# Engineering a nanobody against 5-formyltetrahydrofolate cyclo-ligase

The target is 5-formyltetrahydrofolate cyclo-ligase from *Methylococcus*: MVQGRKHATAQTGNTLCHPPSMNTLADIRTRIREWRRAQSPAHVRRTSLLIAGRCIDAGWLDGAARMAAYLPNDGEVDTTVLFEYLRERGRTAFIPLLRKHTLWFGPYVGPAALRPNRYGIPEPAIDGRMITDARELDLVFVPLVAFDPRGHRLGMGGGYYDRTFAFRLAEPARASPRLIGLAFEGQKVERLEARPWDVPLDTAVTEAGIYHFPGRGSASP

The starting nanobody, numbered sequentially along its chain, is: QVQLQESGGGLVQAGGSLRLTCALSERTRSTNFMGWFRQPPGKEREFVASLFRNLGLIHYTDSVKGRFTISRDNAENTLYLQMNSLKTEDTAVYYCAALLSLIAIIEDGLAYWGQGTQVTVSS

A model of the two together, with the target as the first chain:
């Protein structure tokens, strides 16, 4: 039975002595990020290796011609193994870069090729193959703060992934790109309030397993 | 609560030097991307220098290259900005920031910011 609150609300069911409600997106973001920061560097490294292994064992990287992933920050799941897996096989992954209110994707060939944008953020050089239409990606690993069992994710609030992949809401039968969230199991929450423009994940991967979310259309060859 | 605290600002003559210090908290020590920004009088906040520690990358805005040096101590408790050969154009409130997202910054409020330290360069 839900503990801590005796009220009849389905989400909480906690006692009146319960701390202030933690159900706003801002409260969830704060709580989960504090939890994530508290994980030791060794635990983050070990757990990230397990998560990357699950992605590799699933065969997704071998089956995708154009794969994008993020550069980890703020205790996010470390994507280094995914990049190295492709590099060892002569393949180049893509990383996001800012373009106004959306993302383009450029080839990641290592840190030395990155250049600062006007905010000092490292971006891939523009002299490589650039993906300006996210429909051209096959597979996208997405950072997140939290996710729920319906495939909703909570990011940092800038909305860049949601705007960039908004076409998925208009094209529910489109199979690609697959959006895969990488998270630690402690980032799973019971329920996220979704906005009309929030783009859900197809899959989330944690050290506990792989979560497949319903509602994405099948591939239409 | 204060997550980043700048110090070391003050009044200095053109050509002089200052060293700004940013004290990190537990919340900010885990970020990989940190930077210094400044807000000149009557202008918007602008990028000065950045450090992305897990990649070993350091970048500067063109107007400070060769004069300013960003660094972070090995215990990761402090971010520094050494400012040499100061010009009157360097007069601004200087802020340190720890970025929460590499794809949304500054105007989106997706960073921890310090309270700022005033640097005034007199001719």
């Amino acid at each position: 039975m839900v503990q801590g609150r005796k009220h009849a609300t389905a989400q909480t069911g906690n006692t009146l002595c319960h701390p202030p409600s933690m159900n706003t997106l801002a409260d969830i973001r704060t709580r989960i990020r504090e939890w994530r920061r508290a994980q030791s560097p060794a635990h983050v490294r070990r757990t990230s290796l397990l998560i990357a292994g699950r992605c590799i064992d699933a065969g997704w990287l071998d089956g995708a011609a154009r794969m994008a992933a993020y550069l980890p920050n703020d205790g996010e799941v470390d994507t280094t193994v995914l990049f190295e897996y492709l590099r060892e096989r002569g393949r180049t992954a893509f990383i996001p870069l800012l373009r106004k209110h959306t993302l383009w994707f450029g080839p990641y060939v290592g840190p030395a090729a990155l250049r600062p944008n006007r905010y000092g953020i490292p971006e891939p050089a523009i002299d490589g193959r650039m993906i300006t239409d996210a429909r051209e990606l096959d597979l996208v690993f997405v950072p997140l703060v939290a996710f729920d069992p319906r495939g909703h994710r909570l990011g940092m609030g800038g909305g860049y992934y949601d705007r960039t992949f908004a076409f998925r809401l208009a094209e529910p039968a489109r199979a690609s790109p697959r959006l895969i969230g990488l998270a630690f199991e402690g980032q799973k929450v019971e329920r996220l309030e979704a906005r009309p423009w929030d783009v859900p994940l197809d899959t989330a991967v944690t050290e506990a397993g792989i979560y497949h979310f319903p509602g994405r259309g099948s591939a239409s060859p | 609560q204060v997550q980043l605290q700048e110090s070391g600002g003050g009044l200095v003559q053109a050509g002089g030097s200052l060293r700004l210090t940013c004290a990190l908290s537990e919340r900010t020590r885990s970020t990989n991307f940190m930077g210094w920004f400044r807000q000149p009088p009557g202008k918007e906040r602008e990028f000065v220098a950045s450090l992305f520690r897990n990649l070993g990358l350091i970048h500067y805005t063109d107007s400070v290259k060769g004069r300013f040096t960003i660094s972070r101590d090995n215990a990761e408790n402090t971010l520094y900005l050494q400012m040499n050969s100061l010009k009157t154009e360097d007069t601004a409130v200087y802020y340190c920031a720890a970025l929460l997202s590499l794809i949304a910054i500054i105007e989106d409020g997706l960073a921890y910011w310090g309270q700022g330290t005033q640097v005034t360069v007199s001719s």

Every structure and every effect on binding described here comes from computation, not experiment.

## Ser30Met, Leu57Phe and Leu100Phe

The starting design is the first reference. Its Ser30 (CDR1) grazes target Arg37, Asp74 and Gly75, its Leu57 (CDR2) rests against target Pro111, Leu114 and Pro122, and its Leu100 (CDR3) meets target Arg33 and Met156. Predicted affinity following Ser30Met, Leu57Phe and Leu100Phe turns out lower, and the reference stands.

Met30 forms backbone hydrogen bonds with target Asp74 and Gly75, Phe57 trades target Pro111 for Pro116, and Phe100 reaches target Asp74. The added bulk may fit poorly despite these contacts, though no single change can be blamed.

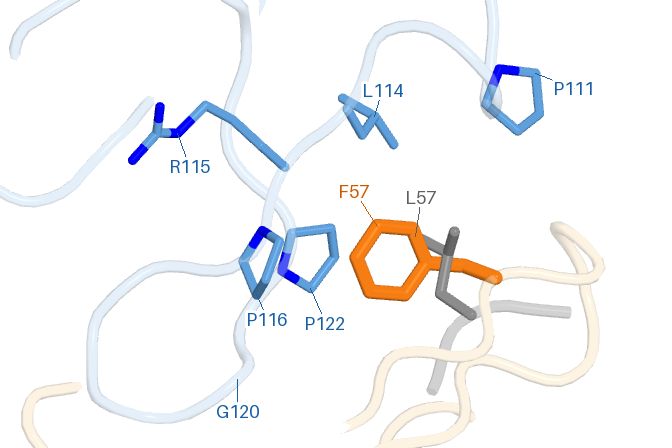
Leu57Phe near target Pro111, Leu114, Pro116 and Pro122, with the old side chain gray, the new one orange and target residues blue. In every panel, a dashed line is a polar contact in that particular model; the text counts only contacts that most of the models share.

## Tyr112Leu

Tyr112 in CDR3 hydrogen-bonds to Arg33 on a target helix. Tyr112Leu renders the binder neither more nor less potent in predicted binding, and is not kept. Leucine makes no lasting target contact, which suggests that the hydrogen bond contributes little.

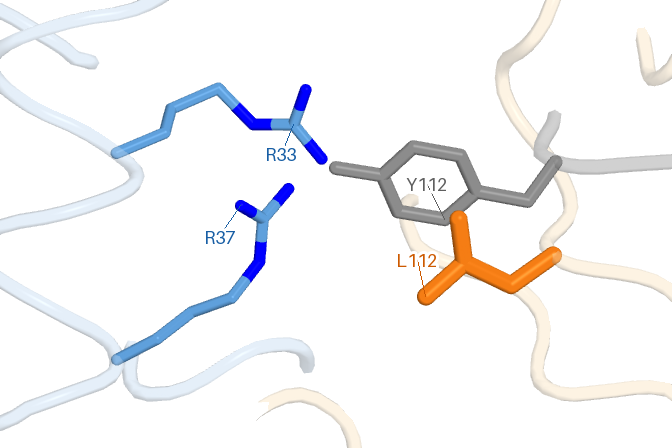
Tyr112Leu beside target Arg33 and Arg37.

## Leu100Ile

This variant moves the branch point of binder Leu100, which touches target Arg33 and Met156. After Leu100Ile, the computed affinity is about the same, so leucine stays. Isoleucine leaves Arg33, keeps Met156 and gains a backbone hydrogen bond to target Asn73. Either aliphatic shape seems to suit the nonpolar methionine.

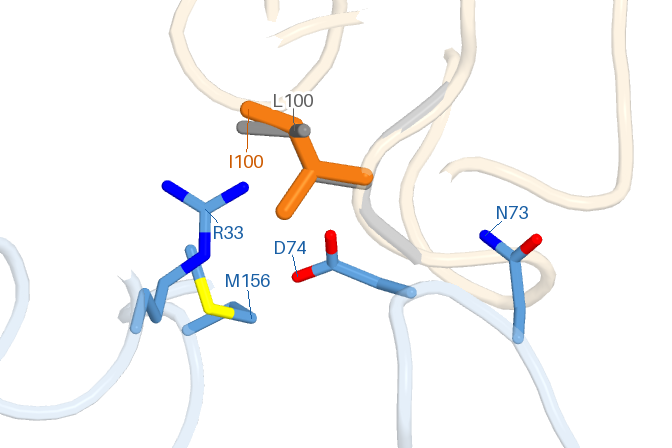
Leu100Ile with target Arg33, Asn73, Asp74 and Met156.

## Phe33Tyr, Phe52Tyr and Tyr112Val

Phe33 in CDR1 covers target Gly120, Ile121 and Pro122, Phe52 in CDR2 meets target Leu71 and Pro122, and binder Tyr112 bonds to target Arg33. When it comes to Phe33Tyr, Phe52Tyr and Tyr112Val, modelled binding stays about where it was, and the reference is retained.

The new hydroxyls at 33 and 52 hydrogen-bond to the target backbone at Tyr119 and Pro72 respectively, while Val112 loses contact. Such bonds may only repay the cost of removing hydroxyls from water.

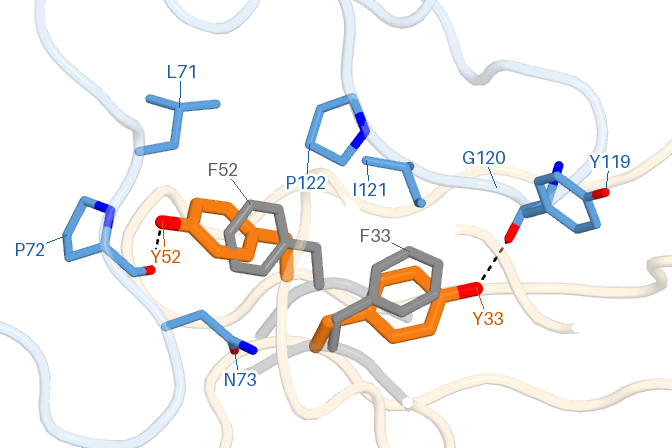
Phe33Tyr and Phe52Tyr with target Leu71 to Asn73 and Tyr119 to Pro122.

## His59Glu and Leu99Ala

His59 in CDR2 lies against target Pro116. Leu99 in CDR3 touches target Ile121 and bonds through its backbone to target Asn73. The His59Glu and Leu99Ala variant is predicted to be a far weaker binder than the reference, and is discarded.

It cannot be placed reliably on the target, so its contacts are unknown. A charge beside proline, lost nonpolar contact with isoleucine, or both could be responsible.

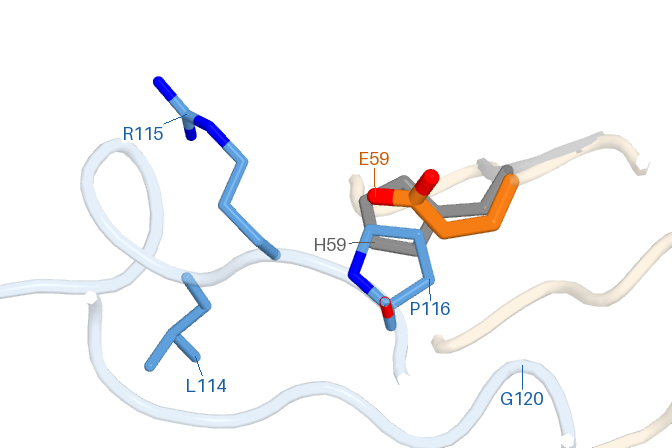
His59Glu, laid onto the earlier design's pose, near target Leu114, Arg115 and Pro116.

## Arg29Leu and Ile58Thr

Neither Arg29 in CDR1 nor Ile58 in CDR2 touches the target consistently. Predicted affinity following Arg29Leu and Ile58Thr turns out higher, and this variant becomes the reference.

The new residues make no lasting contact either, although binder Leu102 now meets target Ile121. An indirect effect on loop shape is possible, but the contacts offer no clear explanation.

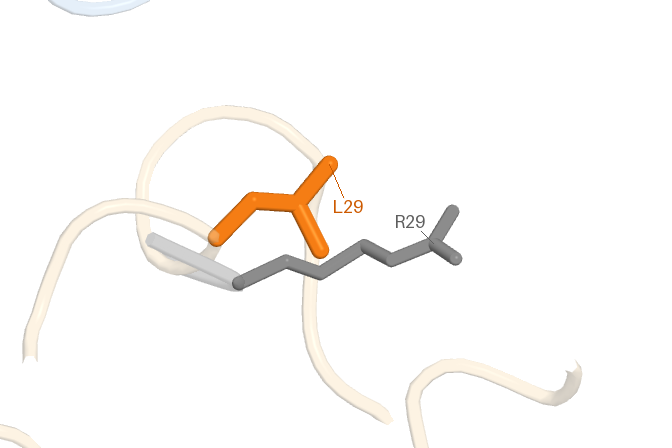
Arg29Leu, with no target residue near enough to draw.

## Ile106Pro

Ile106 in CDR3 leans on Tyr119 in a target loop. Ile106Pro renders the binder more potent in predicted binding and joins the reference.

Proline keeps the Tyr119 contact. Elsewhere, binder Ser30 and His59 gain contacts with target Arg37 and Arg115 respectively, while losses include the hydrogen bond from binder Glu107 to Tyr119. Because proline restricts the backbone, it may hold CDR3 in a suitable shape.

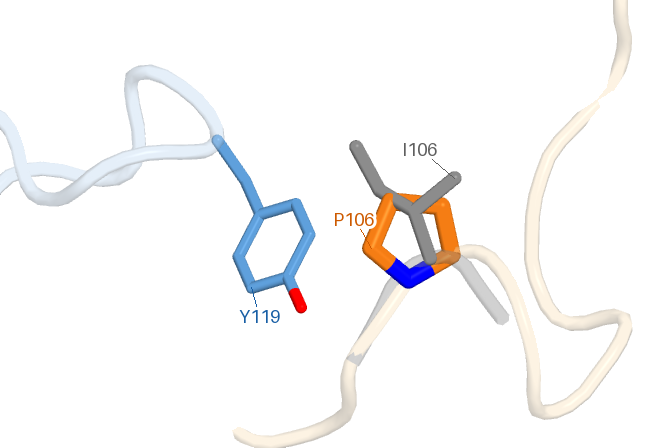
Ile106Pro beside target Tyr119.

## Leu55Phe and His59Gln

In CDR2, Leu55 touches target Pro111, while His59 now bonds to the backbone of target Leu114 and lies against that residue, Arg115, Pro116 and Pro122. After Leu55Phe and His59Gln, the expected affinity is lower, and both are dropped.

Phe55 adds target Leu71. Gln59 preserves the hydrogen bond but loses the packing against Leu114 and Pro122. Histidine's flat ring may fit this surface better, although the phenylalanine could also be responsible.

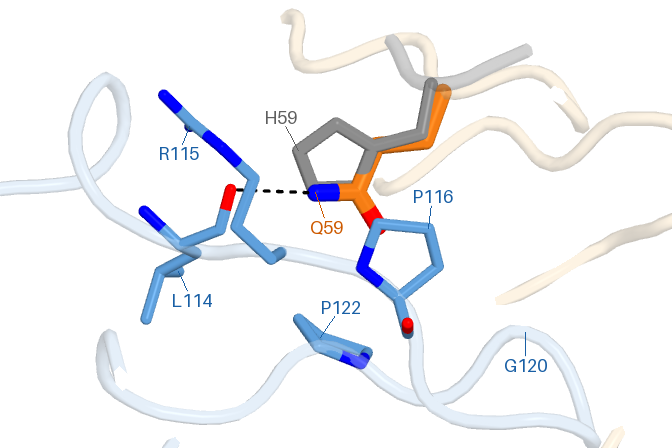
His59Gln with target Leu114, Arg115, Pro116 and Pro122.

## Leu55Ile and Leu57Ile

Binder Leu55 and Leu57 contact target Pro111 and Leu114 respectively. With Leu55Ile and Leu57Ile, computed binding stays roughly where it was, and the reference is unchanged. Both contacts persist, and Ile57 also reaches Pro111. This nonpolar patch appears to accept either isomer.

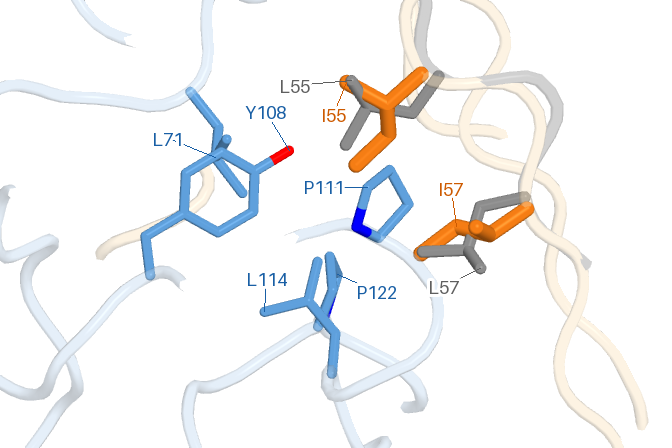
Leu55Ile and Leu57Ile near target Leu71, Pro111 and Leu114.

## Leu55Tyr, Ala104Ile and Asp108Glu

Binder Leu55 touches target Pro111. In CDR3, Ala104 sits against target Tyr160, which binder Asp108 only brushes. The variant carrying Leu55Tyr, Ala104Ile and Asp108Glu is predicted to bind far more weakly than the reference, and is set aside.

Tyr55 keeps Pro111, Ile104 extends to target Met156 and Gly158, and Glu108 hydrogen-bonds to Tyr160. The contacts alone do not explain the loss. Isoleucine may crowd a space suited to alanine, but that change is not isolated.

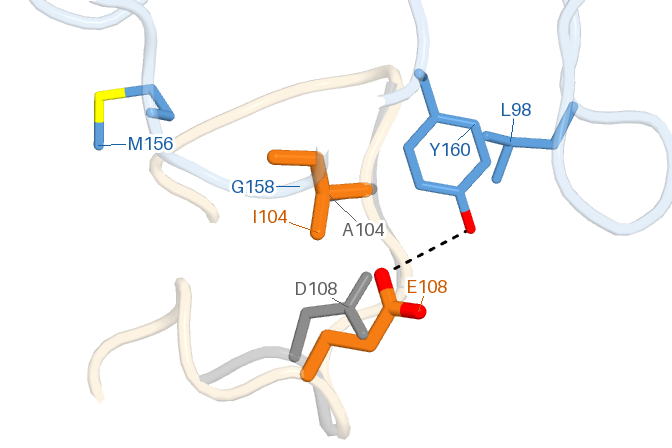
Ala104Ile and Asp108Glu with target Leu98, Met156, Gly158 and Tyr160.

## Arg27Asp, Phe33His and Leu102Tyr

Arg27 in CDR1 forms a salt bridge with target Glu34, close to target Arg37. Binder Phe33 covers target Gly120 to Pro122, and Leu102 in CDR3 touches target Leu71, Asn73 and Ile121. Predicted affinity following Arg27Asp, Phe33His and Leu102Tyr turns out much lower, so none is kept.

Asp27 pairs with Arg37 instead, and Tyr102 bonds to the target backbone at Pro96 and Pro122. His33 bonds to the Gly120 backbone but loses packing there and on Pro122, along with phenylalanine's backbone bond to Asn73. Polar groups may be poor replacements in this largely nonpolar center.

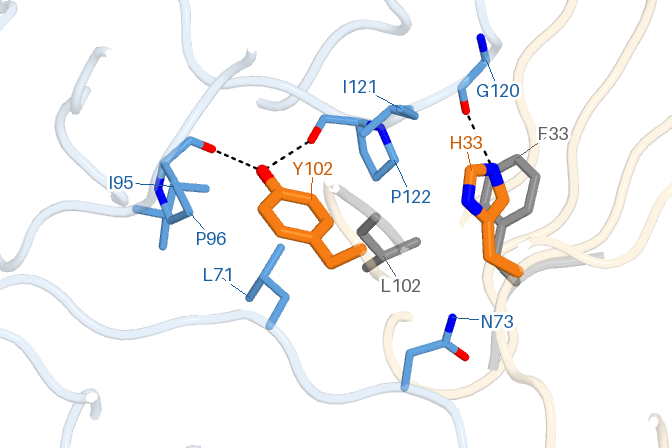
Leu102Tyr and Phe33His with target Leu71, Asn73, Pro96 and Gly120 to Pro122.

## Ser50Asn

Ser50 in CDR2 hydrogen-bonds to the backbone of target Gly120. Ser50Asn renders the binder less potent in modelled binding, so serine stays. Asparagine keeps the bond, but binder His59 loses target Arg115, and binder Asn54 gains a bond to target Pro72. The larger side chain may nudge CDR2 out of position.

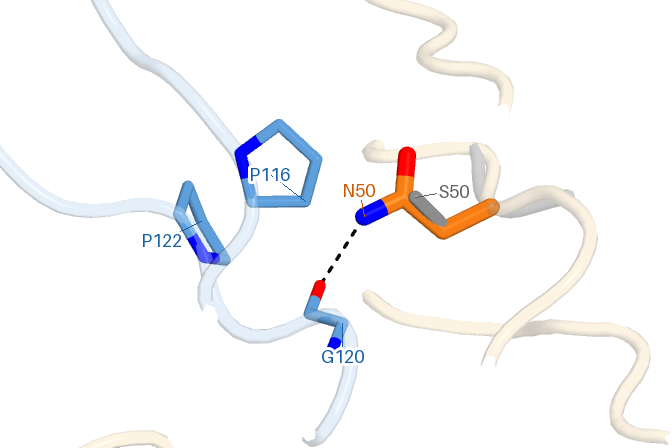
Ser50Asn near target Pro116, Gly120 and Pro122.

## Met34Leu, Leu57Ile and Asp108Asn

Met34 in CDR1 has no lasting target contact, binder Leu57 touches target Leu114, and binder Asp108 grazes target Tyr160. After Met34Leu, Leu57Ile and Asp108Asn, the predicted affinity is higher, and all three enter the reference.

Ile57 adds target Pro111 and binder Leu55 regains target Leu71, while Leu34 and Asn108 make no consistent contact. Since Leu57Ile brings no gain when paired with Leu55Ile, indirect effects of the other changes may matter here.

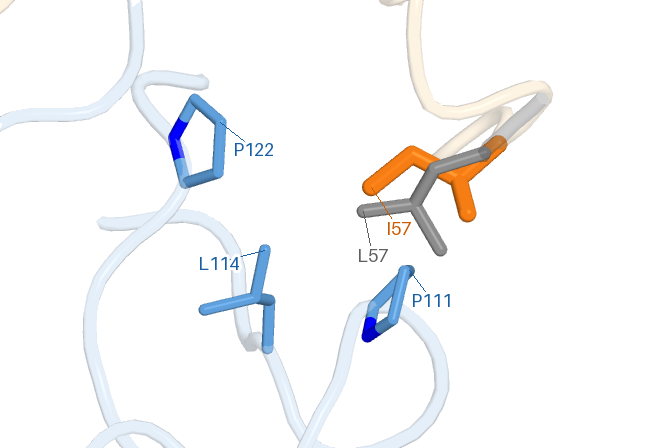
Leu57Ile with target Pro111, Leu114 and Pro122.

## Tyr112Phe

Binder Tyr112 now only skims target Arg33. When Tyr112Phe removes its hydroxyl, computed binding stays about where it was, and tyrosine is retained. Phenylalanine makes the same marginal contact, again suggesting a peripheral position.

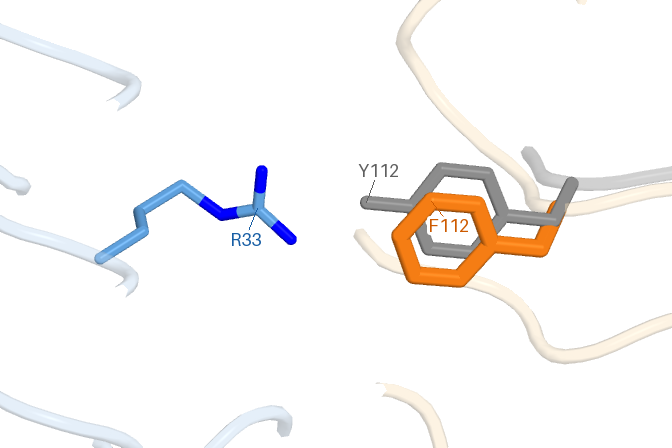
Tyr112Phe beside target Arg33.

## Leu55Ile

Binder Leu55 lies against target Leu71 and Pro111. The Leu55Ile variant is essentially no different from the reference in predicted binding, and is not adopted. Isoleucine keeps only Pro111, so the Leu71 contact appears dispensable.

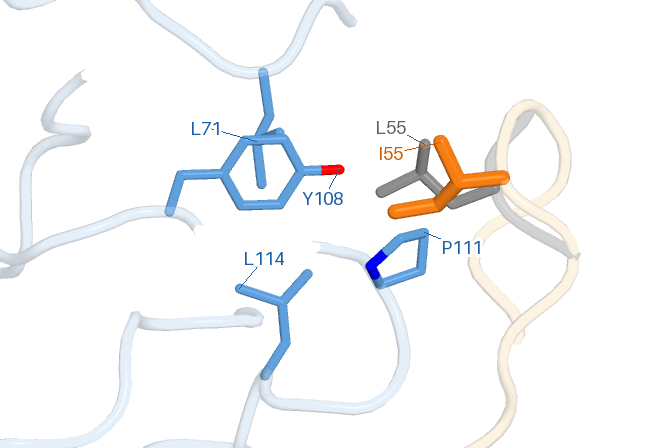
Leu55Ile near target Leu71, Tyr108, Pro111 and Leu114.

## What the target asks of a binder

The best design carries Arg29Leu, Met34Leu, Leu57Ile, Ile58Thr, Ile106Pro and Asp108Asn. It is predicted to bind far better than the starting nanobody, through a confidently modelled interface.

Its sequence is: QVQLQESGGGLVQAGGSLRLTCALSERTLSTNFLGWFRQPPGKEREFVASLFRNLGITHYTDSVKGRFTISRDNAENTLYLQMNSLKTEDTAVYYCAALLSLIAIPENGLAYWGQGTQVTVSS

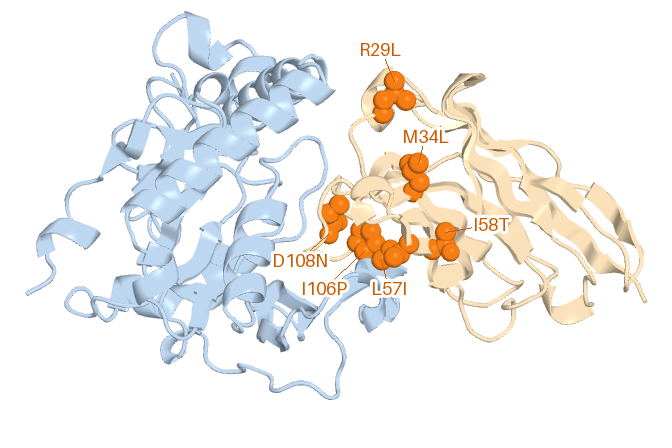
The final complex, with the target pale blue, the binder pale orange and side chains that differ from the start as orange spheres.

The predictions favor nonpolar cover for the target's Tyr119 to Pro122 stretch, supplied by binder Phe33, Phe47, Phe52, Leu99, Ile105 and Pro106. Target Asn73 takes backbone hydrogen bonds from binder Asn32, Phe33 and Leu99, and target Glu34 pairs with the positive binder Arg27. Aliphatic CDR3 residues at 100, 102 and 103 meet target Met156, Leu71 and Pro96 respectively.

Single changes support proline at binder position 106 and serine over asparagine at 50. Combined changes suggest, less firmly, keeping histidine at 59, alanine at 104 and leucine or isoleucine at 57. Positions 55 and 100 accept either isomer, and 112 is tolerant. The predictions generally disfavor added bulk at the interface and the replacement of central nonpolar residues with smaller or more polar ones, even when new hydrogen bonds form. They favor preserving that center while adjusting the loops around it.